# A helical minibinder against a DUF2249 domain-containing protein

A loop phenylalanine, flanked by a proline and a methionine, was the most distinctive residue of this site on a DUF2249 domain-containing protein. More methionines and prolines extended the nonpolar surface, while a glutamate and an aspartate supplied negative charge.

Target sequence: MAFFPNRSTVASPVPMPAEATRATTTGALDLRALPMPEPMERALAAADALPPGGALSVLTPFMPMPLLEVLAERGLHADAELLPDHGARVCIRRPDPHGPADD

Starting binder: MAELLRELRRLERAMEAERDHQKWVARVYRRRAALRIARGEASAREARRTAREKIRENRRLNEPLMRSYERRYRETLRAIAAN

In silico complex, binder last:
Amino acid sequence: MAFFPNRSTVASPVPMPAEATRATTTGALDLRALPMPEPMERALAAADALPPGGALSVLTPFMPMPLLEVLAERGLHADAELLPDHGARVCIRRPDPHGPADD
Amino acid sequence: MAELLRELRRLERAMEAERDHQKWVARVYRRRAALRIARGEASAREARRTAREKIRENRRLNEPLMRSYERRYRETLRAIAAN
């Protein structure tokens, strides 16, 4: 299969090299096995790498109030949910200055 | 049995990690209080009170998780003893 309709304009017939790989790495990042301060450092590094409109889910060993405060100071949107048997999930989003497609 | 012992060790590590997290959070907020005092942004009394409130709030947000770990730890111990 030499071409897919979308592939001939934007991508190849298999997952793209670095760009597709980076897109797939925007899934959940599990930091629950790491000692302090690694979860905060890793979450901030991943959040800083988000493109406009990008999002990232992070699993932390516990509810990370200091992390949430730093993300807000940096203009990122963060929503945290306690997972009673699993720690916490923090959904981090970088706002897209262009907004929805109807803009 | 091997599964129960692994679960027990996992729960022990999780509870210890939470205690370590609470210590780290306390250091973060106390350092922020010291910086506010040094910059003249708050009195020592106000800055220390805010730090204590934030430390308590972080602990409170994590209470359901800690209670879950403690309950499961006791349940796992009972299951081991029953074997």
């Amino acid at each position: 299969m030499a071409f897919f309709p979308n592939r001939s304009t934007v991508a190849s017939p298999v997952p793209m090299p670095a760009e597709a790989t980076r897109a797939t790495t925007t899934g959940a990042l599990d930091l629950r096995a790491l000692p302090m301060p690694e979860p905060m450092e890793r979450a901030l590094a991943a959040a800083d790498a988000l493109p406009p409109g990008g999002a990232l889910s992070v699993l932390t060993p516990f509810m990370p109030m200091p992390l949430l405060e730093v993300l807000a100071e940096r203009g990122l949107h963060a929503d945290a949910e306690l997972l009673p048997d699993h720690g916490a999930r923090v959904c981090i989003r970088r706002p897209d200055p262009h907004g929805p497609a109807d803009d | 049995m091997a599964e129960l012992l692994r679960e027990l060790r996992r729960l022990e590590r999780a509870m210890e990690a939470e205690r370590d997290h609470q210590k780290w959070v306390a250091r973060v907020y106390r350092r922020r209080a010291a910086l506010r005092i040094a910059r003249g942004e708050a009195s020592a009394r106000e800055a220390r009170r805010t730090a204590r409130e934030k430390i308590r709030e972080n602990r409170r947000l994590n209470e359901p998780l800690m209670r879950s770990y403690e309950r499961r730890y006791r349940e796992t111990l009972r299951a081991i003893a029953a074997n």

Every effect described here rests on a computed assessment of a predicted structure, and none was measured.

The binder initially met the target with two helices. From the first, A17, E18 and H21 gathered around the target's phenylalanine, F62, and W24 lay against target M36, P37, M40 and P66. The second ran along target M63 and M65 to the segment from L82 to G87. Binder Y29, R32 and K54 converged on target E69, and binder R72 paired with target D85. Each step edited the template, meaning the highest-ranked design up to that point.

1. Changing Q to L at position 22, in the first helix, left predicted binding essentially unchanged. Neither the amide nor the leucine made a lasting contact with the target, so the added hydrophobic surface had no evident partner. The starting design remained the template.

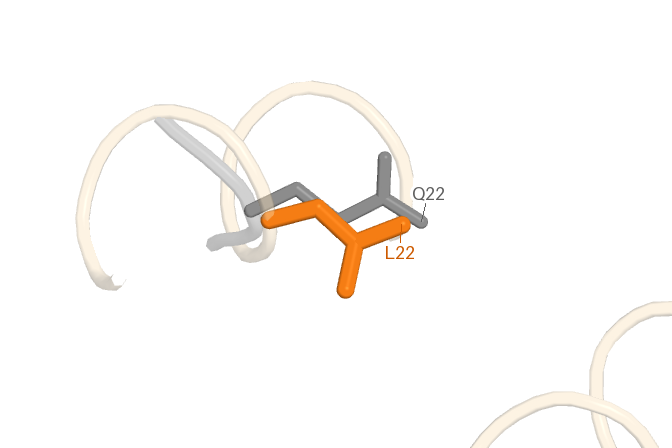
Q to L at position 22, with the old side chain gray and the new one orange; target residues, blue in close-ups, are too distant to appear here. These views use one predicted model apiece and draw its polar contacts as dashes; only those that persist from model to model count as bonds in the text.

2. This step combined H to L at position 21, Y to D at position 29 and P to V at position 64, and predicted binding was greatly reduced. In the template, H21 touched target M36 and F62, Y29 lay on target M65 and P66 while hydrogen bonding to E69, and the binder's P64 met target L82. The variant could not be placed reliably on the target. An aspartate near E69 may have been repelled, but no single edit could be blamed, and none was kept.

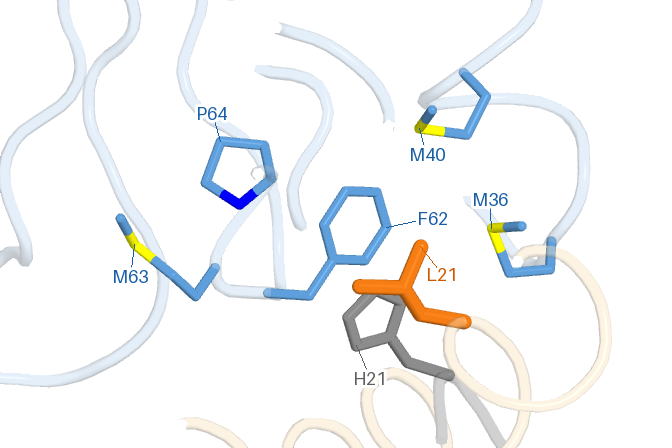
H to L at position 21, beside target M36, M40, F62, M63 and P64.

3. With N to L at position 58, in the second helix, the design ranked far lower. The asparagine had both packed against target M65 and hydrogen bonded to its backbone, whereas leucine could only pack. Setting a nonpolar group against that polar backbone may have cost more than the missing bond itself. N58 stayed.

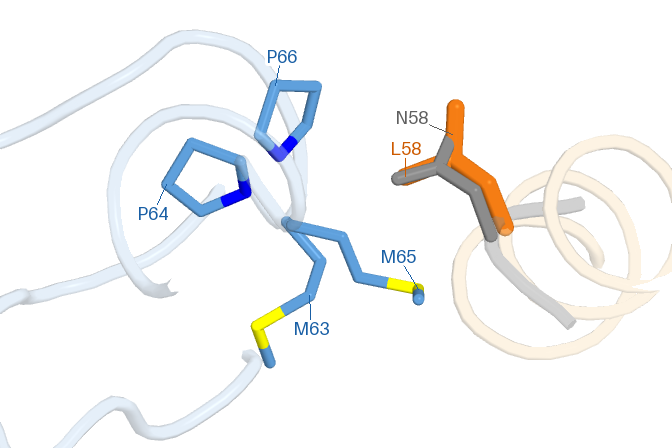
N to L at position 58, with target residues M63 to P66.

4. The edit L to P at position 65 was predicted to weaken binding and was not kept. Leucine had reached target F62, L82, D85 and G87, but proline reached only L82. Nearby, binder N62 lost target F62, binder N58 moved its hydrogen bond from the backbone of target M65 to that of M63, and binder Y69 gained one to target H86. Proline has no backbone NH to donate, so it probably disturbed the second helix as well as covering less surface.

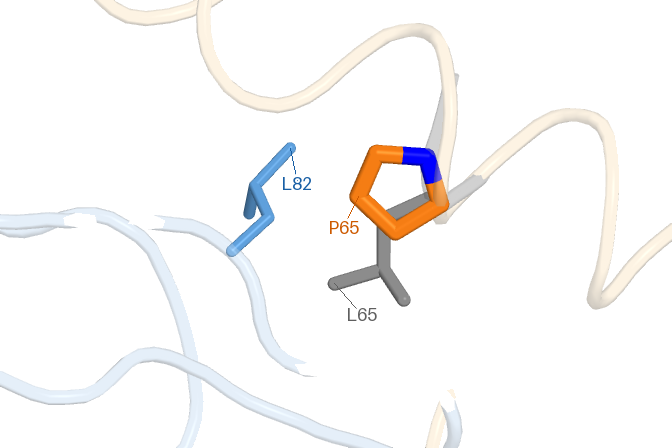
L to P at position 65 near target L82, with the old binder laid onto the new pose.

5. After E to V at position 57, in the second helix, the ranking was about the same. Valine rested against target M65 just as glutamate had, which suggested that this contact depended on side-chain carbons more than on charge. The template kept E57.

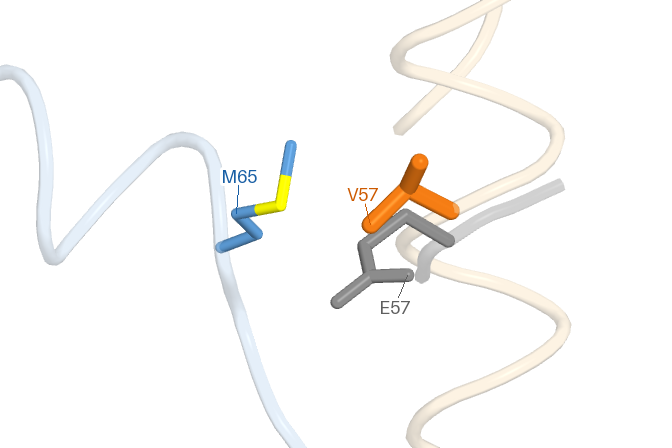
E to V at position 57, next to target M65.

6. Changing A to G at position 17, in the first helix, improved predicted binding. Alanine had packed against target F62, which glycine only grazed. Binder H21, one turn along, gave up target M36 but gained contact with target P64 and a hydrogen bond to the M63 backbone. Removing the methyl group may have let the helix settle differently against the loop. This variant became the template.

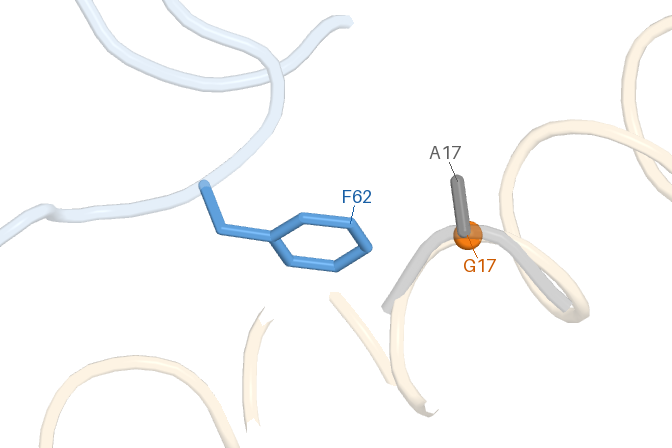
A to G at position 17, next to target F62.

7. The edit Q to L at position 22, now made alongside G17, reduced predicted binding and was set aside. Again neither side chain held a contact, but binder H21 lost target P64 and binder Y29 lost target M65. The effect appeared to be indirect, and the contacts did not show how it arose.

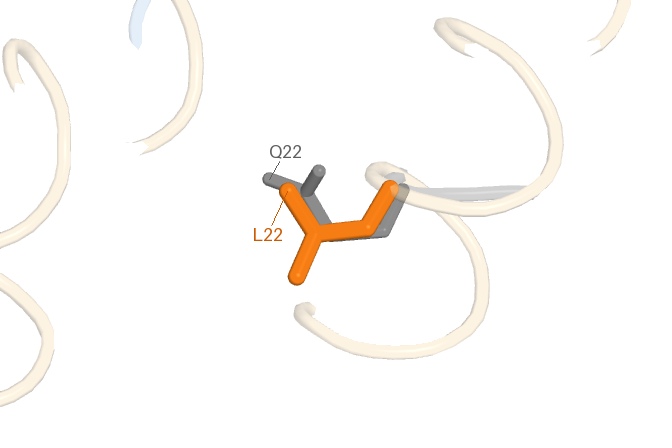
Q to L at position 22, with no target residue near enough to draw.

8. The variant with E to P at position 57 ranked far below the template. Proline lost the contact with target M65, as did binder Y29 and K54, and binder Y69 came away from target D85. Since valine had been tolerated here, distortion of the second helix was a likelier cause than loss of charge. The edit was dropped.

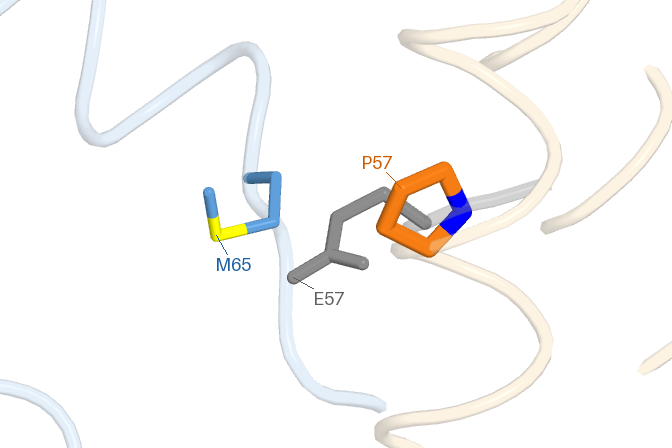
E to P at position 57, shown with target M65.

9. Together, H to Y at position 21, L to N at position 65 and Y to L at position 69 were predicted to weaken binding. Y21 kept target F62 and the hydrogen bond to the M63 backbone, trading target P64 for M36. N65 replaced leucine's packing with hydrogen bonds to the backbone of target P61 and G87. L69 touched target H86 but lacked tyrosine's contacts with target F62 and D85 and its bond to the G87 backbone. The new polar contacts apparently did not repay the losses, though the edits could not be judged separately. The template stood.

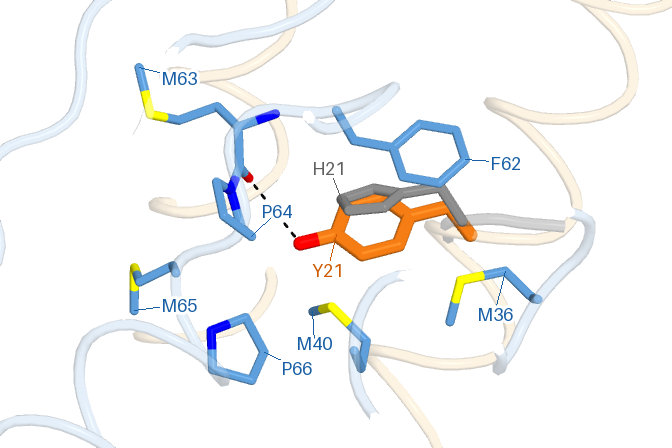
H to Y at position 21, among target M36, M40 and F62 to P66.

10. Predicted binding was about the same after K to A at position 23. This first-helix position engaged the target with neither side chain, consistent with the lysine contributing little to recognition. K23 was retained.

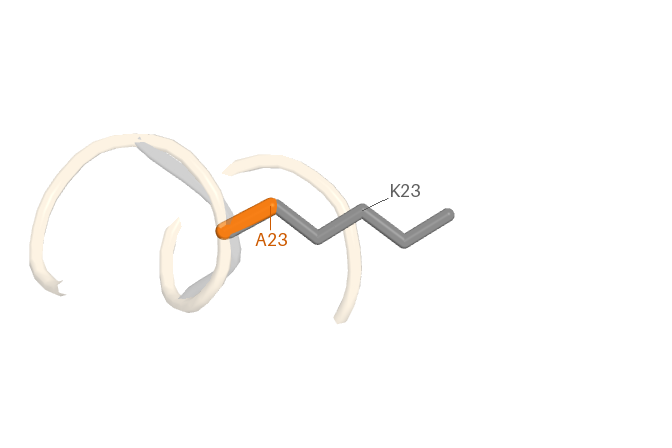
K to A at position 23, with no target residue within drawing range.

11. Combining R to M at position 10, Y to H at position 29 and L to F at position 65 sharply reduced predicted binding. R10 had only brushed target D85 and H86, whereas Y29 had engaged target M65, P66 and E69, and L65 had fitted among target F62, L82, D85 and G87. No dependable bound arrangement emerged, so the new contacts were unknown. Histidine may have been too short or phenylalanine too bulky. All three edits were discarded.

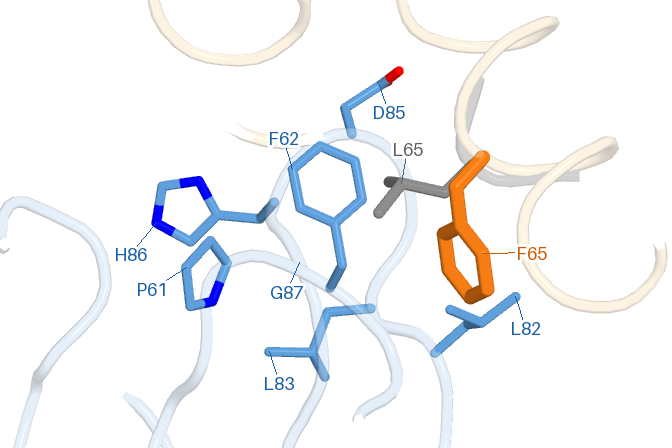
L to F at position 65, with the variant laid onto the earlier pose near target F62, L82, D85 and G87.

12. This step joined G to A at position 17, E to V at position 18 and Q to L at position 22, and the design ranked higher. A17 and V18 each lightly touched target P61 and F62, where E18 had packed against F62, and L22 made no lasting contact. Binder H21 gained target M40, while binder W24 and V28 left target P66 and binder N62 left target F62. Removing a carboxylate from beside an aromatic ring may have helped, but the edit at position 18 was never tested alone. All three edits passed into the template.

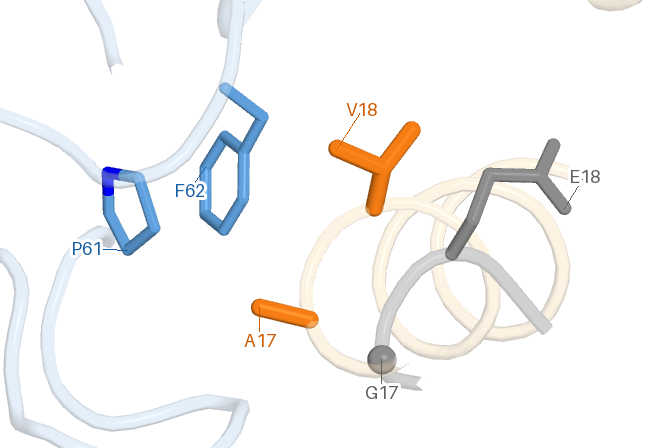
E to V at position 18 and G to A at position 17 near target P61 and F62, with the old binder laid onto the new pose.

13. The edits V to W at position 25, L to I at position 35 and K to Y at position 54 were predicted to weaken binding greatly. W25 added target F4, M36 and M40 to valine's contact with P66, but binder H21 and W24 both lost M40, and H21 lost its bond to the target M63 backbone. I35 no longer reached target P5. Y54 merely rested on target E69, where lysine had formed a salt bridge and also touched M65. Crowding by the indole and loss of the charge pair were both plausible causes, and none of the edits was kept.

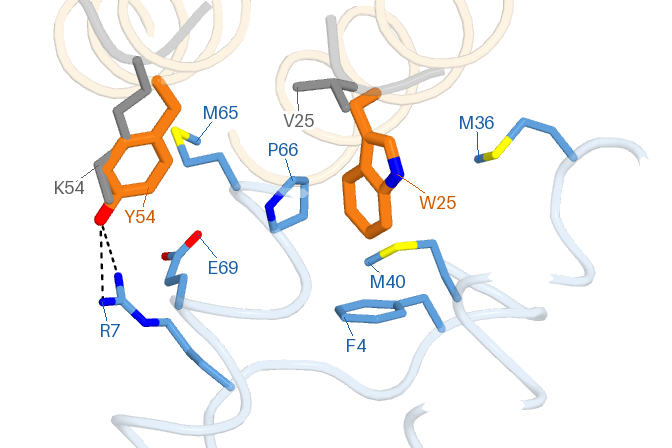
V to W at position 25 and K to Y at position 54, with target F4, M36, M40, M65, P66 and E69.

14. Changing R to Y at position 39, late in the first helix, made no appreciable difference to predicted binding. Arginine had only skimmed target N6 and tyrosine found no regular partner, so the position seemed peripheral. R39 remained.

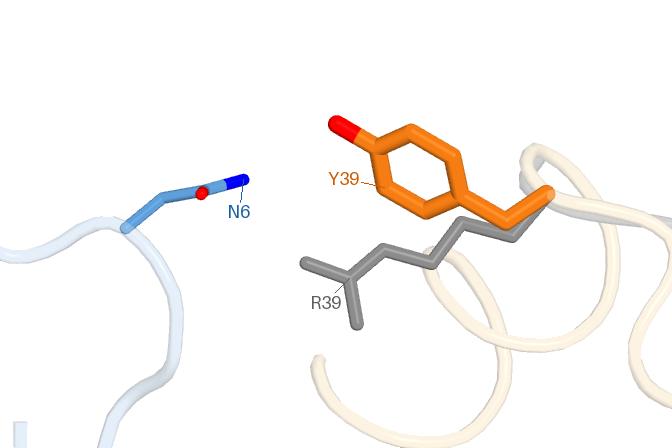
R to Y at position 39, near target N6.

15. The charge reversal R to E at position 10 also left the ranking about level. In this template, arginine formed a salt bridge with target D85 and a hydrogen bond to H86, and glutamate made neither. Those bonds seemed to be worth little, perhaps because water competes well for charged groups at the edge of an interface. The template was unaltered.

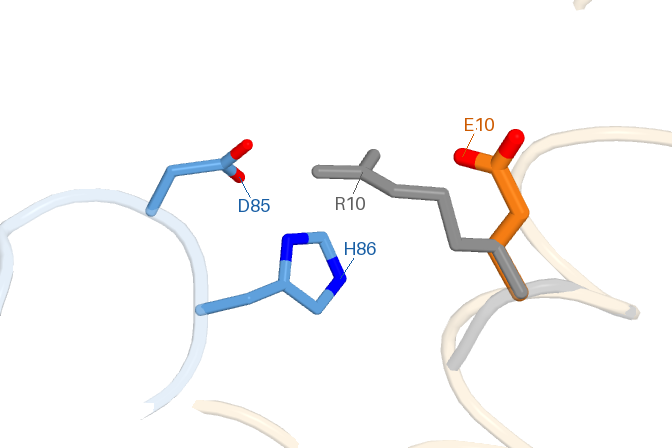
R to E at position 10, with target D85 and H86.

16. With Y to D at position 69, in the second helix, predicted binding fell steeply. Tyrosine had lain against target H86 and hydrogen bonded to the G87 backbone, while aspartate held no contact. Across the interface, binder H21, W24 and V28 lost target M40, F3 and F4, respectively. Aspartate was probably too short to reach the loop and may have been repelled by target D85. Y69 was kept.

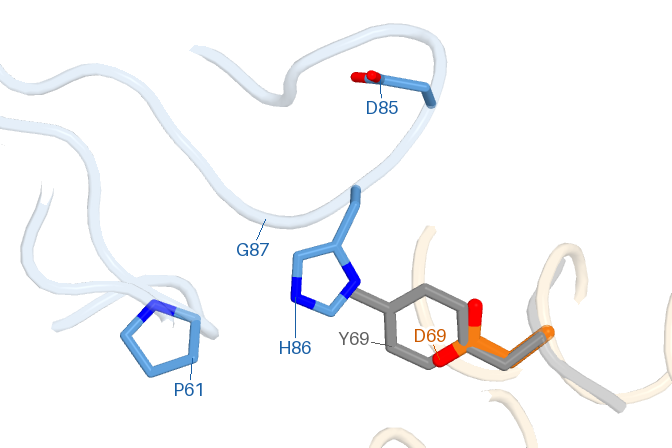
Y to D at position 69, among target P61, D85, H86 and G87.

17. The design carrying R to L at position 10 ranked alongside the template and did not replace it. Leucine exchanged arginine's polar bonds for packing against target H86, while binder D20 gained target M36 and binder L65 gained target F62. Basic, acidic and nonpolar residues had now fared alike here, suggesting a permissive position.

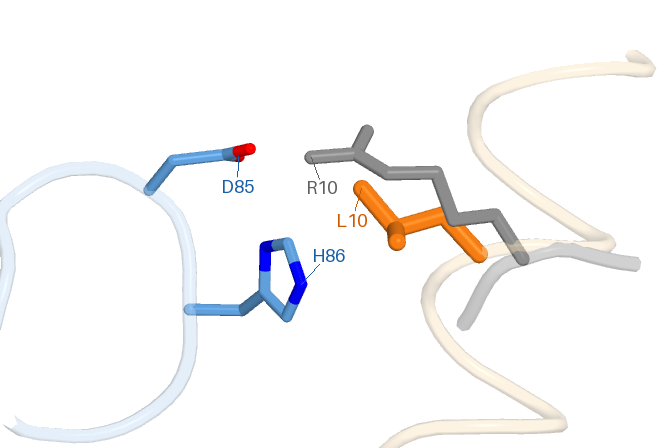
R to L at position 10, with target D85 and H86.

18. The edit V to I at position 28, in the first helix, left predicted binding effectively unchanged. Valine had touched target F3 and F4, whereas isoleucine touched F4 and P66. Binder H21 and W24 lost target M40, and W24 also lost F3. The extra carbon appeared to rearrange the packing without net benefit, and V28 stayed.

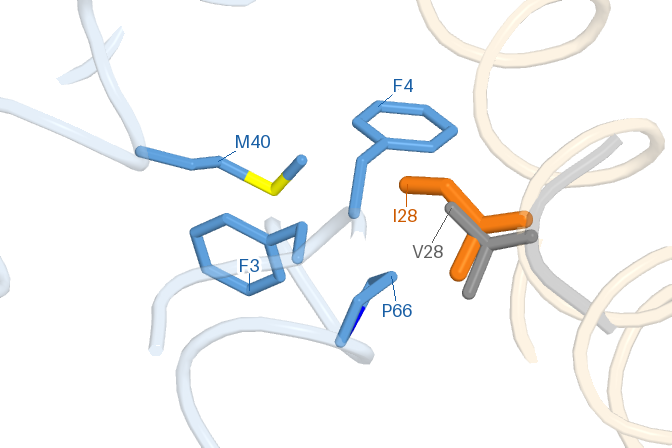
V to I at position 28, among target F3, F4, M40 and P66.

19. Changing L to V at position 65 was predicted to strengthen binding. Leucine had met target L82 and G87, while valine kept L82 and reached M63. Binder A17 now packed against target P61, binder S68 gained target P84, and binder R10 bonded to the target D85 backbone, although binder N58 and R72 lost their hydrogen bonds to the target backbone. A shorter side chain that was still nonpolar may have let the helices seat more closely. This variant became the template.

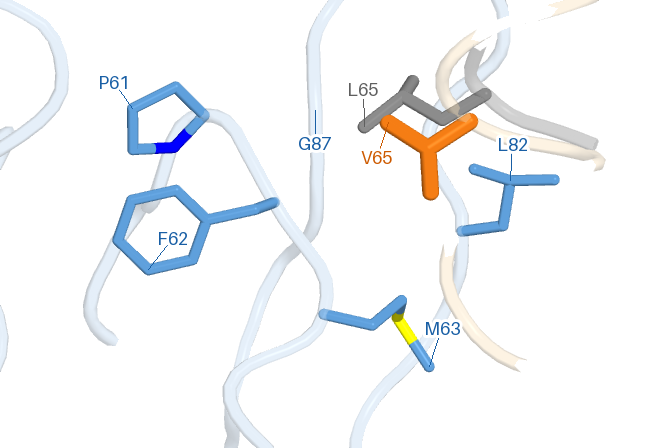
L to V at position 65, among target P61, F62, M63, L82 and G87.

The design from step 19 was the best of the series and ranked far above the start in predicted binding. It differed from the start by E to V at position 18, Q to L at position 22 and L to V at position 65.

Final binder: MAELLRELRRLERAMEAVRDHLKWVARVYRRRAALRIARGEASAREARRTAREKIRENRRLNEPVMRSYERRYRETLRAIAAN

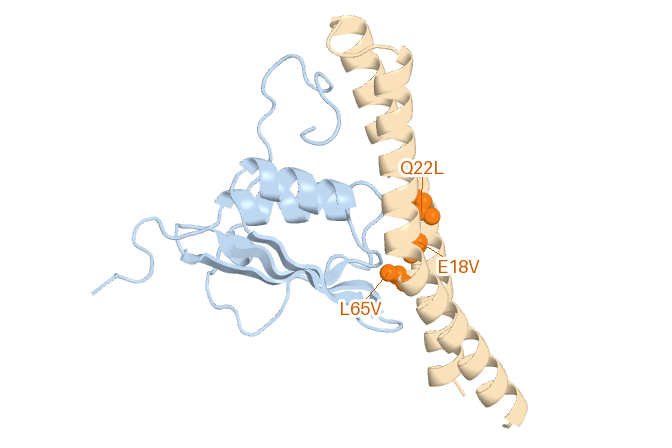
The whole final complex, with the target pale blue, the binder pale orange and the side chains that differ from the start as orange spheres.

The predictions favored a binder that covered the target's nonpolar surface and offered polar partners to its loop backbone. On the first helix, H21 lay among target M40, F62 and P64 and bonded to the M63 backbone. The large ring of W24 spanned target F3, F4, M36, P37 and M40, with compact nonpolar residues beside it at positions 25 and 28. Y29 and the basic R32 and K54 surrounded target E69. On the second helix, E57, N58 and L61 enclosed target M65, the N62 amide bonded to the target M63 backbone, and R72 paired with target D85. Single edits most clearly supported asparagine at position 58, the small branched valine at 65 and tyrosine at 69, whose ring and hydroxyl could both pack and bond.

Binder positions 10, 23 and 39 tolerated the edits tried, while position 22 depended on its surroundings. The predictions disfavored proline at 57 or 65, leucine at 58 and aspartate at 69. They also argued against replacing Y29 or K54 or placing aromatic bulk at 25 or 65, though only on the evidence of combined edits.